# Reading a helical minibinder against a PAS domain

## The starting pose

The target is a PAS domain S-box protein from Natrialbaceae, a member of a fold family widely used in sensing and signalling.

Target sequence: MTDPSEDTSHVIEDAQFRLLIDKANDGLFLIDPETGQIQGANQTVCDWLGYTKDEVLDMTIFDCQTTFSEPEAWQTFVQRVRDENGVQIKNKIQTDTGSMISVEGSISVVSVDGSDYVVAIPRLLSDQE

The starting binder is a 93-residue helical minibinder.

Starting design: SEEELREKLKEIVKELVRVHKKIKEEPSQELRDKLEDIAEELEKILKDFDLDEEIRRVIKQIIIAIKVFLVNPTPEAEDFVAYVIEYAKKKFR

Predicted starting complex, target first:
């Protein structure tokens, strides 16, 4: 079935979609539950950290926060997240200049297509920089 | 065919919009089961079709957002679902 109105609505939706993204202030990380490798990041968190998306995707969570300094501590935390069906935590993330940003957010573990992902959705706490 | 797949993806997104709106008003196991069904259907599409990487990435993000919401339906998880819905509308045109 061919719908001639689809062409116009797709263009309109694209412009509106970009505006909605600009208004969404939540960060997003997809993280490897075993290694801490950052496998996904939205532009919001990249802007907070001062890195490009390509740079963030080369990092681990150990590069941008200090709560988990070794893989074993990360893996223990991930097991807690699984056991509790998600957690809400506060953390501090480190920017490219060494500044610390206070965040709060939900952490969950999900499986997609045979792979597990840690999903972090941080929000900025009151900015005291 | 590619056209049939695009129409299937559009219908899946429409159903996701409907379920997401209803679950915001009144969560229920029936609505949670529907979200699980949507995620399973999308996972089957990932396995059954050789998709370009951009479409695969969008589908994966939809599945992740649904599963995060089902595990822990925080306001942040709800916003993530809304975000991927709008993104998917653009990509499945």
């Amino acid at each position: 079935m061919t719908d001639p109105s689809e062409d116009t609505s797709h263009v309109i939706e694209d412009a509106q979609f970009r505006l909605l993204i600009d208004k969404a202030n939540d960060g997003l990380f997809l993280i490897d539950p075993e290694t801490g490798q950052i496998q996904g990041a939205n532009q919001t968190v990249c802007d907070w950290l001062g890195y490009t998306k390509d740079e963030v995707l080369d990092m681990t969570i150990f590069d941008c926060q200090t709560t988990f300094s070794e893989p074993e501590a990360w893996q223990t935390f991930v097991q807690r997240v699984r056991d509790e069906n998600g957690v809400q935590i506060k953390n501090k993330i480190q920017t490219d200049t060494g500044s610390m940003i206070s965040v709060e957010g939900s952490i969950s573990v999900v499986s997609v297509d045979g792979s597990d992902y840690v999903v972090a959705i941080p929000r900025l706490l009151s900015d005291q920089e | 065919s590619e056209e049939e797949l695009r129409e299937k993806l559009k219908e899946i997104v429409k159903e996701l919009v409907r379920v997401h709106k209803k679950i915001k008003e009144e969560p229920s196991q029936e609505l949670r089961d529907k979200l699980e069904d949507i995620a399973e259907e999308l996972e089957k599409i990932l396995k059954d079709f050789d998709l370009d990487e951009e479409i695969r990435r969008v589908i994966k993000q939809i599945i992740i957002a649904i599963k995060v919401f089902l595990v822990n339906p925080t306001p942040e998880a709800e916003d993530f679902v809304a975000y991927v819905i709008e993104y998917a509308k653009k990509k499945f045109r």

Every structure and every outcome below is computed by a model; no experiment has tested any of them.

The binder lies across a sheet of the target and the loops beside it. Helix 3 supplies the middle of the contact: Ile63, Ile64, Lys67, Val68 and Val71 lie over strand residues such as the target's Val110, Val112 and Val119. Helix 4 covers the flank, where Phe80 meets the target's Leu28 and Ile121, Asp79 pairs with its Arg123, and Tyr83, Glu86 and Tyr87 reach its loop around Phe17 and Ile21. From helix 2, Glu43 touches the edge at the target's Asp113.

## The helix 2 edge and the centre of helix 3

The first candidate carries p.Glu43Asp, and its predicted binding is essentially unchanged, so the parent stays. Glu43 makes a side-chain hydrogen bond to the backbone of the target's Asp113, and Asp43 makes it too, plausibly because the carboxylate survives the shortening. The pose shifts: the binder's Arg56 and Lys60 gain contacts with Asp113, while Ile64 loses Val119.

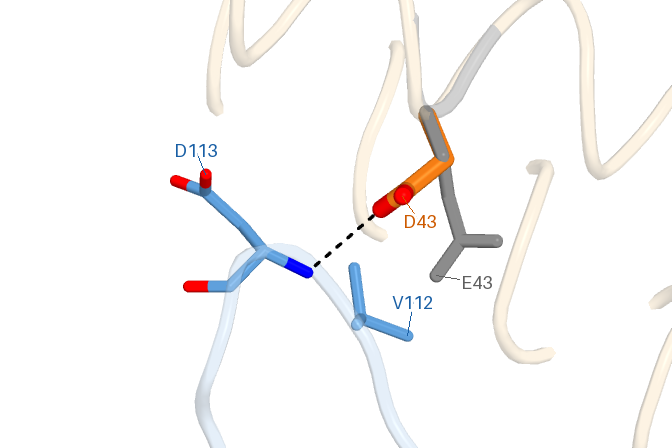
p.Glu43Asp (old side chain gray, new orange) beside the target's Val112 and Asp113 (blue). Here and below, any dashes link polar atoms that lie close in one sampled model; the text counts only contacts that most of the models share.

The next candidate combines p.Lys67Met + p.Asn72Met + p.Lys89Gln. Predicted binding is much weaker, and the parent is kept. In the parent, Lys67 lies along the target's Val110 and hydrogen-bonds to the backbone of Ser111; Asn72 only hovers near Asn85 to Val87, and Lys89 has no lasting contact. The model finds no trustworthy placement for the candidate, so its new contacts cannot be read. Methionine cannot replace lysine's charge, but the trio hides which substitution matters.

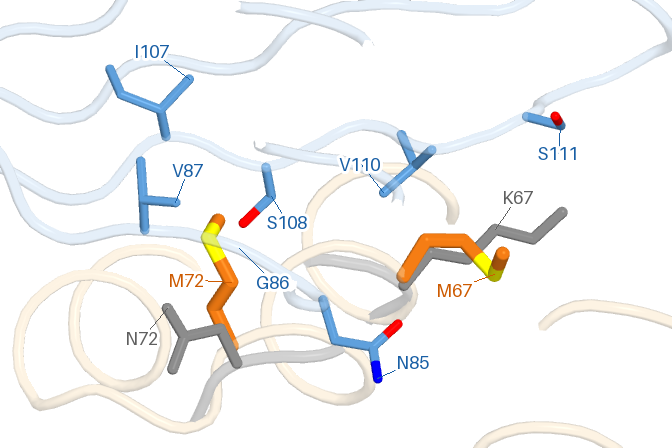
p.Lys67Met and p.Asn72Met near the target's Asn85, Gly86, Val87, Ser108, Val110 and Ser111.

Now p.Glu43Leu + p.Val68Trp + p.Glu86Asn are made together. Again predicted binding is much weaker and the parent remains. Val68 fits against the target's Ser108, Val110 and Val119, Glu43 holds the Asp113 backbone, and Glu86 rests on Phe17. No reliable pose emerges here either. Tryptophan's bulk may be too much for valine's place, though the other two changes could share the blame.

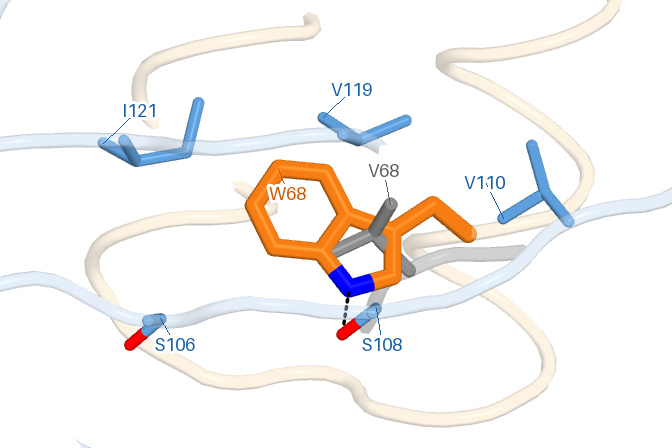
p.Val68Trp facing the target's Ser106, Ser108, Val110, Val119 and Ile121.

## The outer face of helix 4

With p.Glu3Ala + p.Phe80Glu + p.Glu86Ile, the candidate has weaker predicted binding, and the parent stands. Phe80 covers the target's Leu28 and Ile121; Glu80 merely lingers near them and Asp26. Ile86 swaps Phe17 for Ile21, residue 3 touches nothing steadily before or after, and the binder's Asp79 loses its salt bridge with Arg123. A charged side chain probably suits this greasy patch poorly, but the test does not isolate position 80.

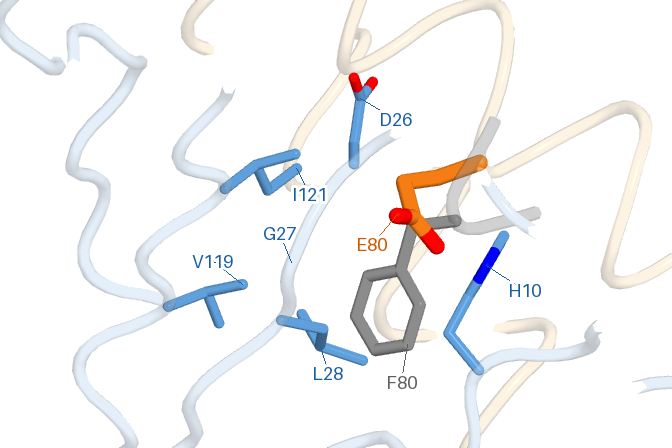
p.Phe80Glu by the target's Asp26, Leu28, Val119 and Ile121.

The candidate p.Lys10Gln + p.Tyr83Phe + p.Glu86Gln leaves predicted binding about level, so nothing is carried forward. Phe83 stays against the target's Ile21 as Tyr83 does, which may reflect the retained aromatic ring. Gln86 gives up Phe17, Ile64 gives up Val119, and position 10 has no steady contact in either version.

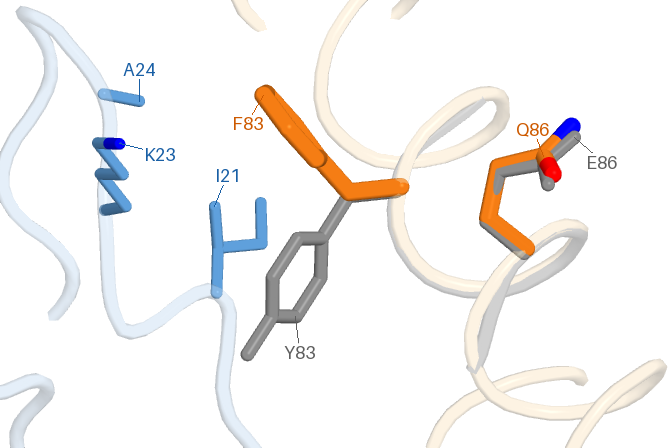
p.Tyr83Phe and p.Glu86Gln near the target's Ile21, Lys23 and Ala24.

Next come p.Glu3Asp + p.Lys67Leu + p.Lys90Arg, for which predicted binding is much weaker; the parent is retained. Lys67 again gives up its place beside Val110 and the Ser111 backbone. Glu3 has no steady contact to lose, and Lys90 sits only loosely near the target's Glu13 and Phe17. Without a dependable pose, the contacts cannot explain the drop or divide it among the three.

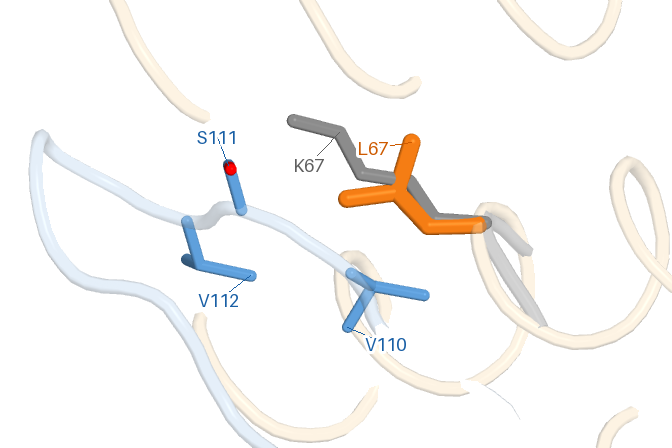
p.Lys67Leu beside the target's Val110, Ser111 and Val112.

## The turn between helices 3 and 4

Here the candidate is p.Ile63Leu + p.Asn72His + p.Arg93Tyr. Its predicted binding is stronger, and it becomes the new parent. Leu63 keeps Ile63's contact with the target's Val112, and residue 93 touches nothing steadily in either form. At the turn, His72 settles against Gly86 and Val87, where Asn72 was only nearby; its larger ring may help fill that space. Leu46, Arg56 and Lys60 also gain contacts around Val112 and Asp113, so the credit stays shared.

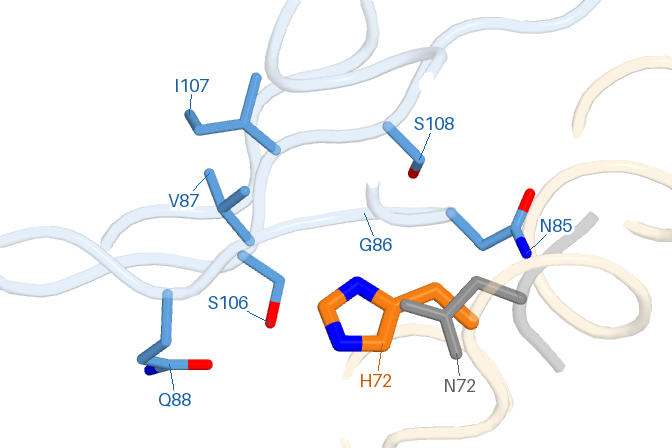
p.Asn72His at the target's Asn85, Gly86, Val87, Gln88, Ser106 and Ser108.

On this parent, p.Tyr83Glu alone gives predicted binding that barely moves, and the parent stays. Tyr83 touches the target's Ile21 and Ala24; Glu83 holds neither. Meanwhile the pose shifts: His72 reaches Ser106 and Ser108 but leaves Gly86, Val68 leaves Val110, and Val71 leaves Asn85. The aromatic contact at 83 seems to be one the interface can spare.

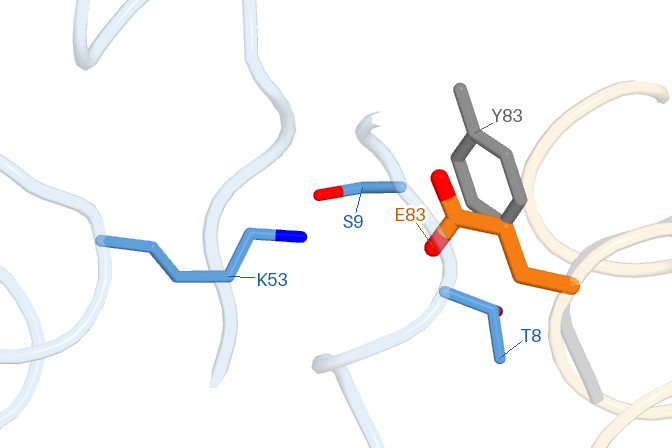
p.Tyr83Glu, with the target's Thr8, Ser9 and Lys53 drawn.

The single substitution p.Glu76Gln follows. Predicted binding is stronger, and the candidate becomes the parent. Glu76 rests only on the target's Ile121. Gln76 hydrogen-bonds to Gln88 and to the backbone of Glu104, and also touches Ser106, Ile121 and Arg123. A neutral amide plausibly suits this polar stretch. His72 also picks up Gln88.

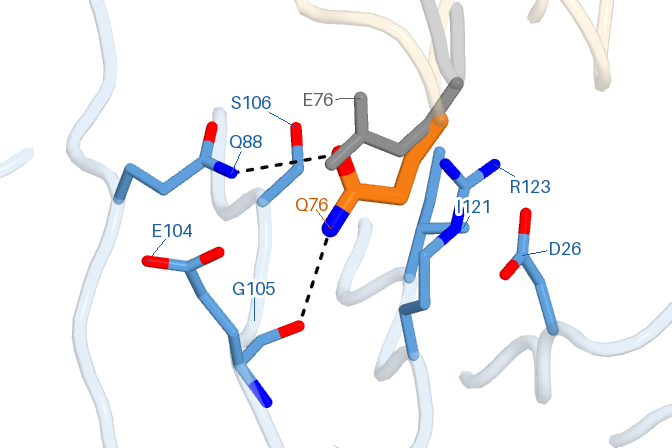
p.Glu76Gln among the target's Gln88, Glu104, Ser106, Ile121 and Arg123.

## Lys67 and the Asp26–Arg123 corner

Now p.Lys67Leu is tested by itself: predicted binding is much weaker, and the parent is unchanged. Leu67 still lies against the target's Val110, but the hydrogen bond to the Ser111 backbone is gone, as are Leu46's contact with Asp113 and His72's with Gln88. Greasy contact alone does not appear to replace lysine's polar end.

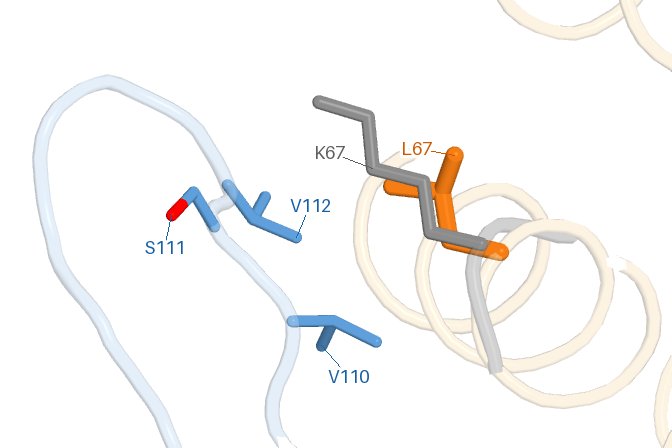
p.Lys67Leu, tested alone, beside the target's Val110, Ser111 and Val112.

For p.Asp79Asn, predicted binding holds steady and the parent remains. Asp79 forms a salt bridge with the target's Arg123 but also sits close to the like-charged Asp26. Asn79 stays only loosely near both. Losing an attraction and a repulsion together may roughly balance.

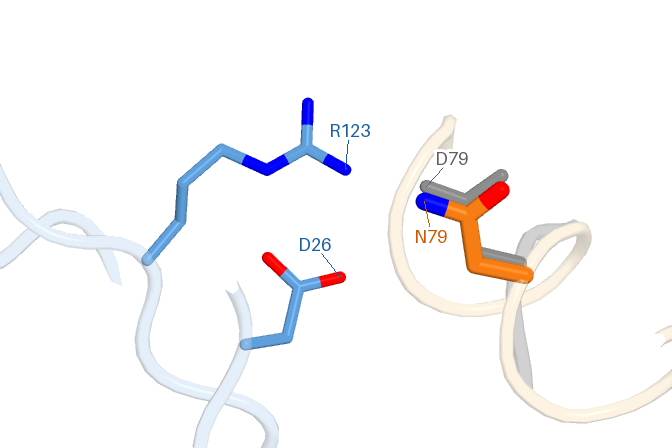
p.Asp79Asn between the target's Asp26 and Arg123.

The next candidate unites p.Arg57Glu + p.Gln61Leu + p.Asp79Asn. Predicted binding is stronger, and all three substitutions pass into the new parent. Arg57 only skirts the target's Glu13, Gln16 and Arg18, whereas Glu57 rests on Phe17, Arg18 and Leu19 and hydrogen-bonds to the backbone of the last two. Leu61 trades Gln61's hydrogen bond to the Arg18 backbone for contact with Phe17 and Leu20. Replacing a positive charge near Arg18 with a negative one is a likely help. Asp79Asn alone was neutral, so the gain depends on one or both of the others, perhaps in combination with it.

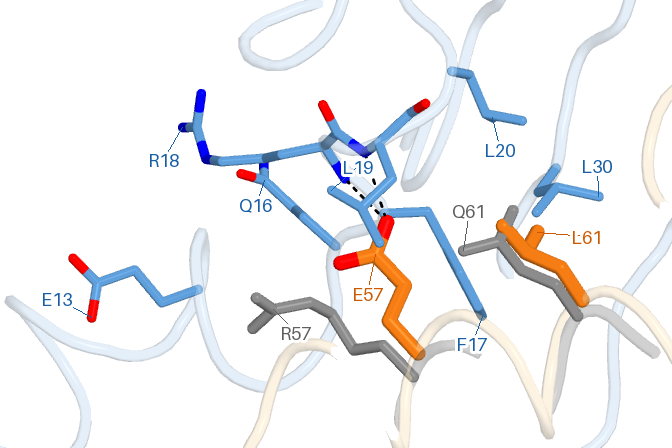
p.Arg57Glu and p.Gln61Leu by the target's Glu13, Gln16, Phe17, Arg18, Leu19 and Leu20.

## The loop from Phe17 to Ala24

With p.Tyr83Asn, predicted binding is again about the same, and the parent stays. Tyr83 now touches the target's Leu20, Asp22 and Ala24 and hydrogen-bonds to the Asp22 backbone; Asn83 keeps none of this. Phe80 loses Val119, and Tyr87 loses Leu20 and its bond to the Ile21 backbone. The contacts alone do not explain why so much loss costs so little.

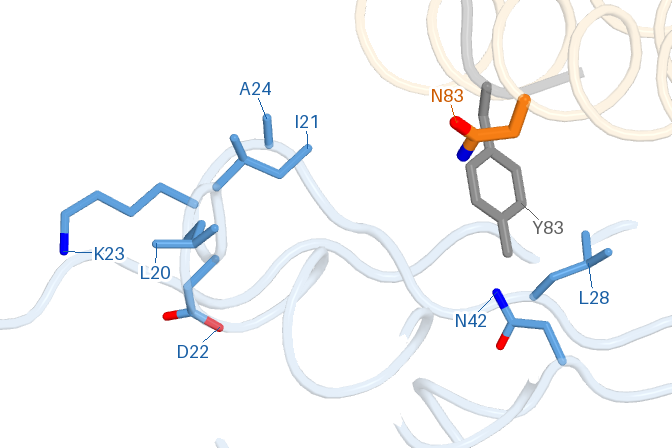
p.Tyr83Asn near the target's Leu20, Ile21, Asp22, Lys23 and Ala24.

The candidate p.Leu61Ala + p.Lys67Ile + p.Tyr87Val shows weaker predicted binding, and the parent is kept. Ala61 only brushes Phe17. Ile67 keeps Val110 but loses Val112 and the Ser111 backbone. Tyr87, which hydrogen-bonds to the backbone of the target's Leu19, Ile21 and Asp22, becomes a valine with no steady contact. Glu57 and His72 lose contacts too. The smaller, apolar side chains probably lack reach, but the three effects cannot be separated.

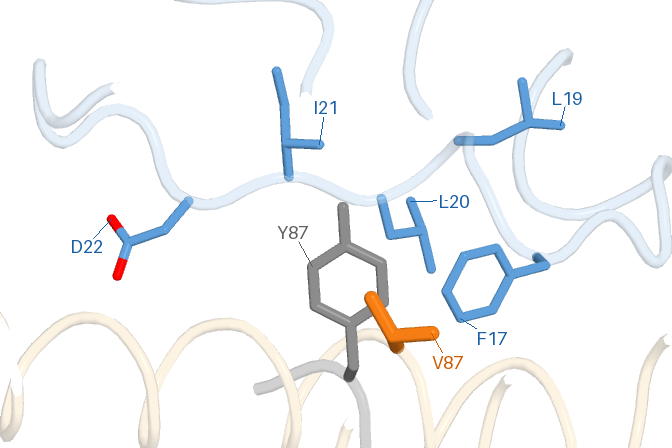
p.Tyr87Val by the target's Phe17, Leu19, Leu20, Ile21 and Asp22.

Reversing an earlier step, p.Gln76Glu leaves predicted binding nearly unchanged, and the parent holds. Glu76 keeps the hydrogen bond to Gln88 and gains a salt bridge with Arg123, while losing the Glu104 backbone and Ser106. His72 and Thr74 let go of Gln88, and Thr74 also loses its hydrogen bond to Ser106. The new charge pairing may offset these losses.

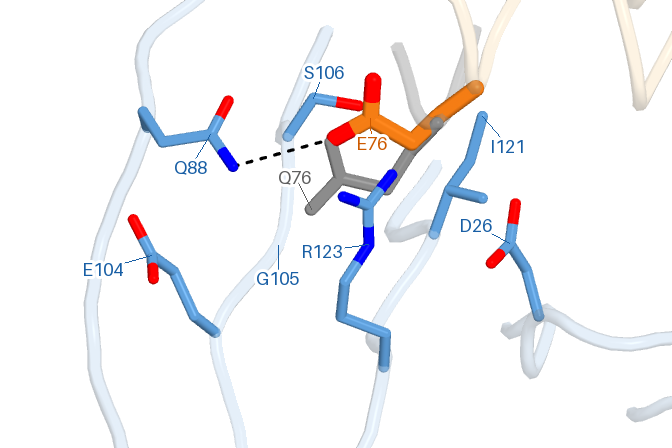
p.Gln76Glu among the target's Gln88, Glu104, Ser106, Ile121 and Arg123.

## Around Asp113, Asp26 and Phe17

For p.Leu46His + p.Val58Ile + p.Lys60Glu, predicted binding is much as before, so the parent stays. His46 still meets the target's Asp113, and Ile58 gains Leu19. Glu60 keeps Phe17 but drops Val112 and the salt bridge with Asp113, as expected when two negative charges face each other. Arg56 also loses Asp113, and Ile64 loses Val112 and Val119. The contacts do not account for the even result.

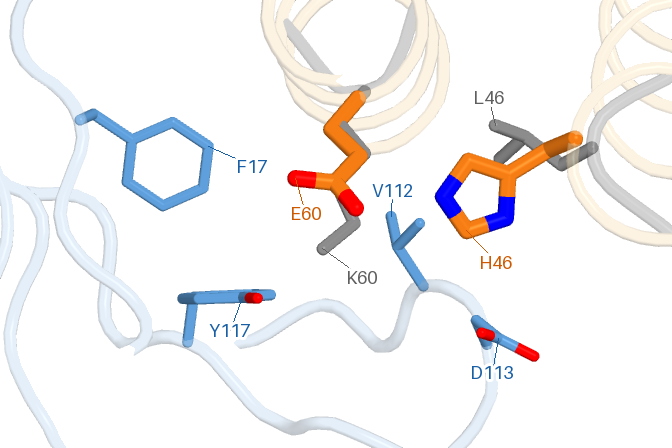
p.Leu46His and p.Lys60Glu near the target's Phe17, Val112, Asp113 and Tyr117.

The substitution p.Asn79Tyr brings weaker predicted binding, and the parent remains. Tyr79 gains firm contact with the target's Ala24 and Asp26, but the pose shifts and Glu57 loses Phe17 and Arg18, including the hydrogen bond to the Arg18 backbone. The added bulk may be what disturbs the fit.

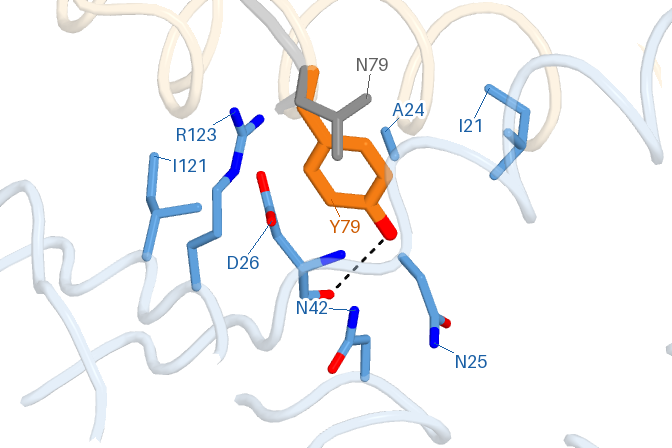
p.Asn79Tyr near the target's Ile21, Ala24, Asp26, Ile121 and Arg123.

Combining p.Lys60Tyr + p.Thr74Tyr + p.Tyr83Gln makes predicted binding much weaker; the parent is untouched. Tyr60 reaches Tyr117 and hydrogen-bonds to Asp113, but the salt bridge goes. Tyr74 loses Ser106 and only skims Gln88, and Gln83 loses the Asp22 backbone. Leu61 and Ile64 both leave Phe17. Tyrosine may be too large for threonine's place at the turn, yet the trio leaves this unproven.

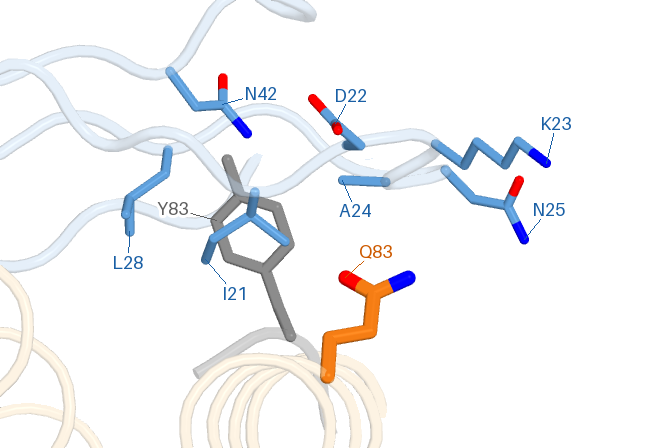
p.Tyr83Gln by the target's Ile21, Asp22, Lys23 and Ala24.

With p.Leu61Tyr, predicted binding stays level and the parent is kept. Leu61 touches Phe17 and Leu20; Tyr61 touches Phe17, Ile21 and Leu30 and hydrogen-bonds to the Leu19 backbone. Elsewhere His72, Phe80 and Tyr87 each lose a contact. An aromatic ring seems as acceptable as leucine in this apolar spot.

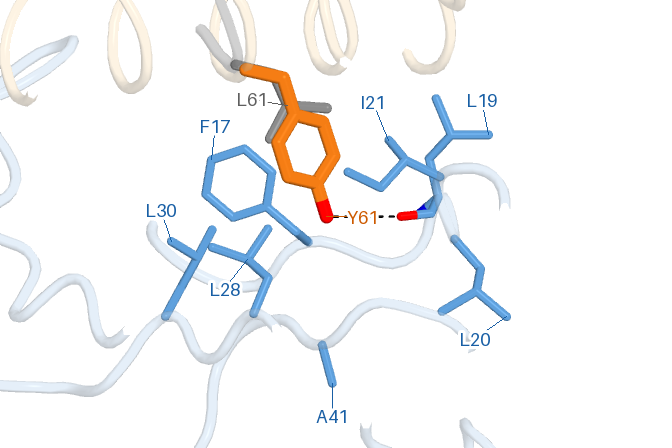
p.Leu61Tyr among the target's Phe17, Leu19, Leu20, Ile21 and Leu30.

The best design overall is therefore the parent formed with p.Arg57Glu + p.Gln61Leu + p.Asp79Asn, which also carries Leu63, His72, Gln76 and Tyr93. Its predicted binding is much stronger than the starting design's.

Final design: SEEELREKLKEIVKELVRVHKKIKEEPSQELRDKLEDIAEELEKILKDFDLDEEIREVIKLILIAIKVFLVHPTPQAENFVAYVIEYAKKKFY

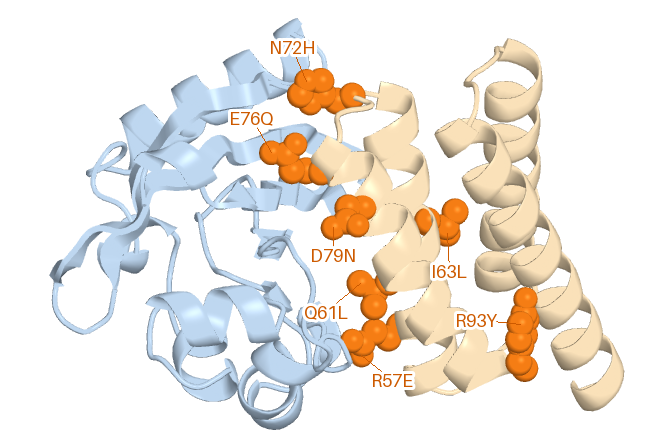
The whole final complex, target pale blue and binder pale orange, with substituted side chains as orange spheres.

## What this target wants from a binder

The predictions favor a greasy helix 3 with one polar anchor. Ile64 and Val68 cover the target's Val110 and Val119, and Lys67 adds a hydrogen bond to the Ser111 backbone. Leucine at 67 is costly by itself, and methionine and isoleucine appear only in weakened combinations, so lysine is the side chain to keep. Tryptophan at 68 is best avoided, with the caution that it was never tried alone.

Along the Phe17 to Asp22 loop, the predictions favor glutamate at 57 and leucine or tyrosine at 61. Tyr87 offers hydrogen bonds to the loop's backbone, though its value is not isolated. Position 83 is forgiving: glutamate and asparagine each do as well as tyrosine.

At the turn, His72 belongs to a favorable combination, and Thr74 is probably better left small. Gln76 helps when introduced, although glutamate later matches it. Phe80 suits the apolar patch at Leu28 and Ile121, where a charge looks unwelcome. Position 79 accepts aspartate or asparagine but not the bulk of tyrosine. Near Asp113, acidic Glu43 can still bond to the backbone, while Arg56 and Lys60 offer charge pairing that seems helpful but not essential.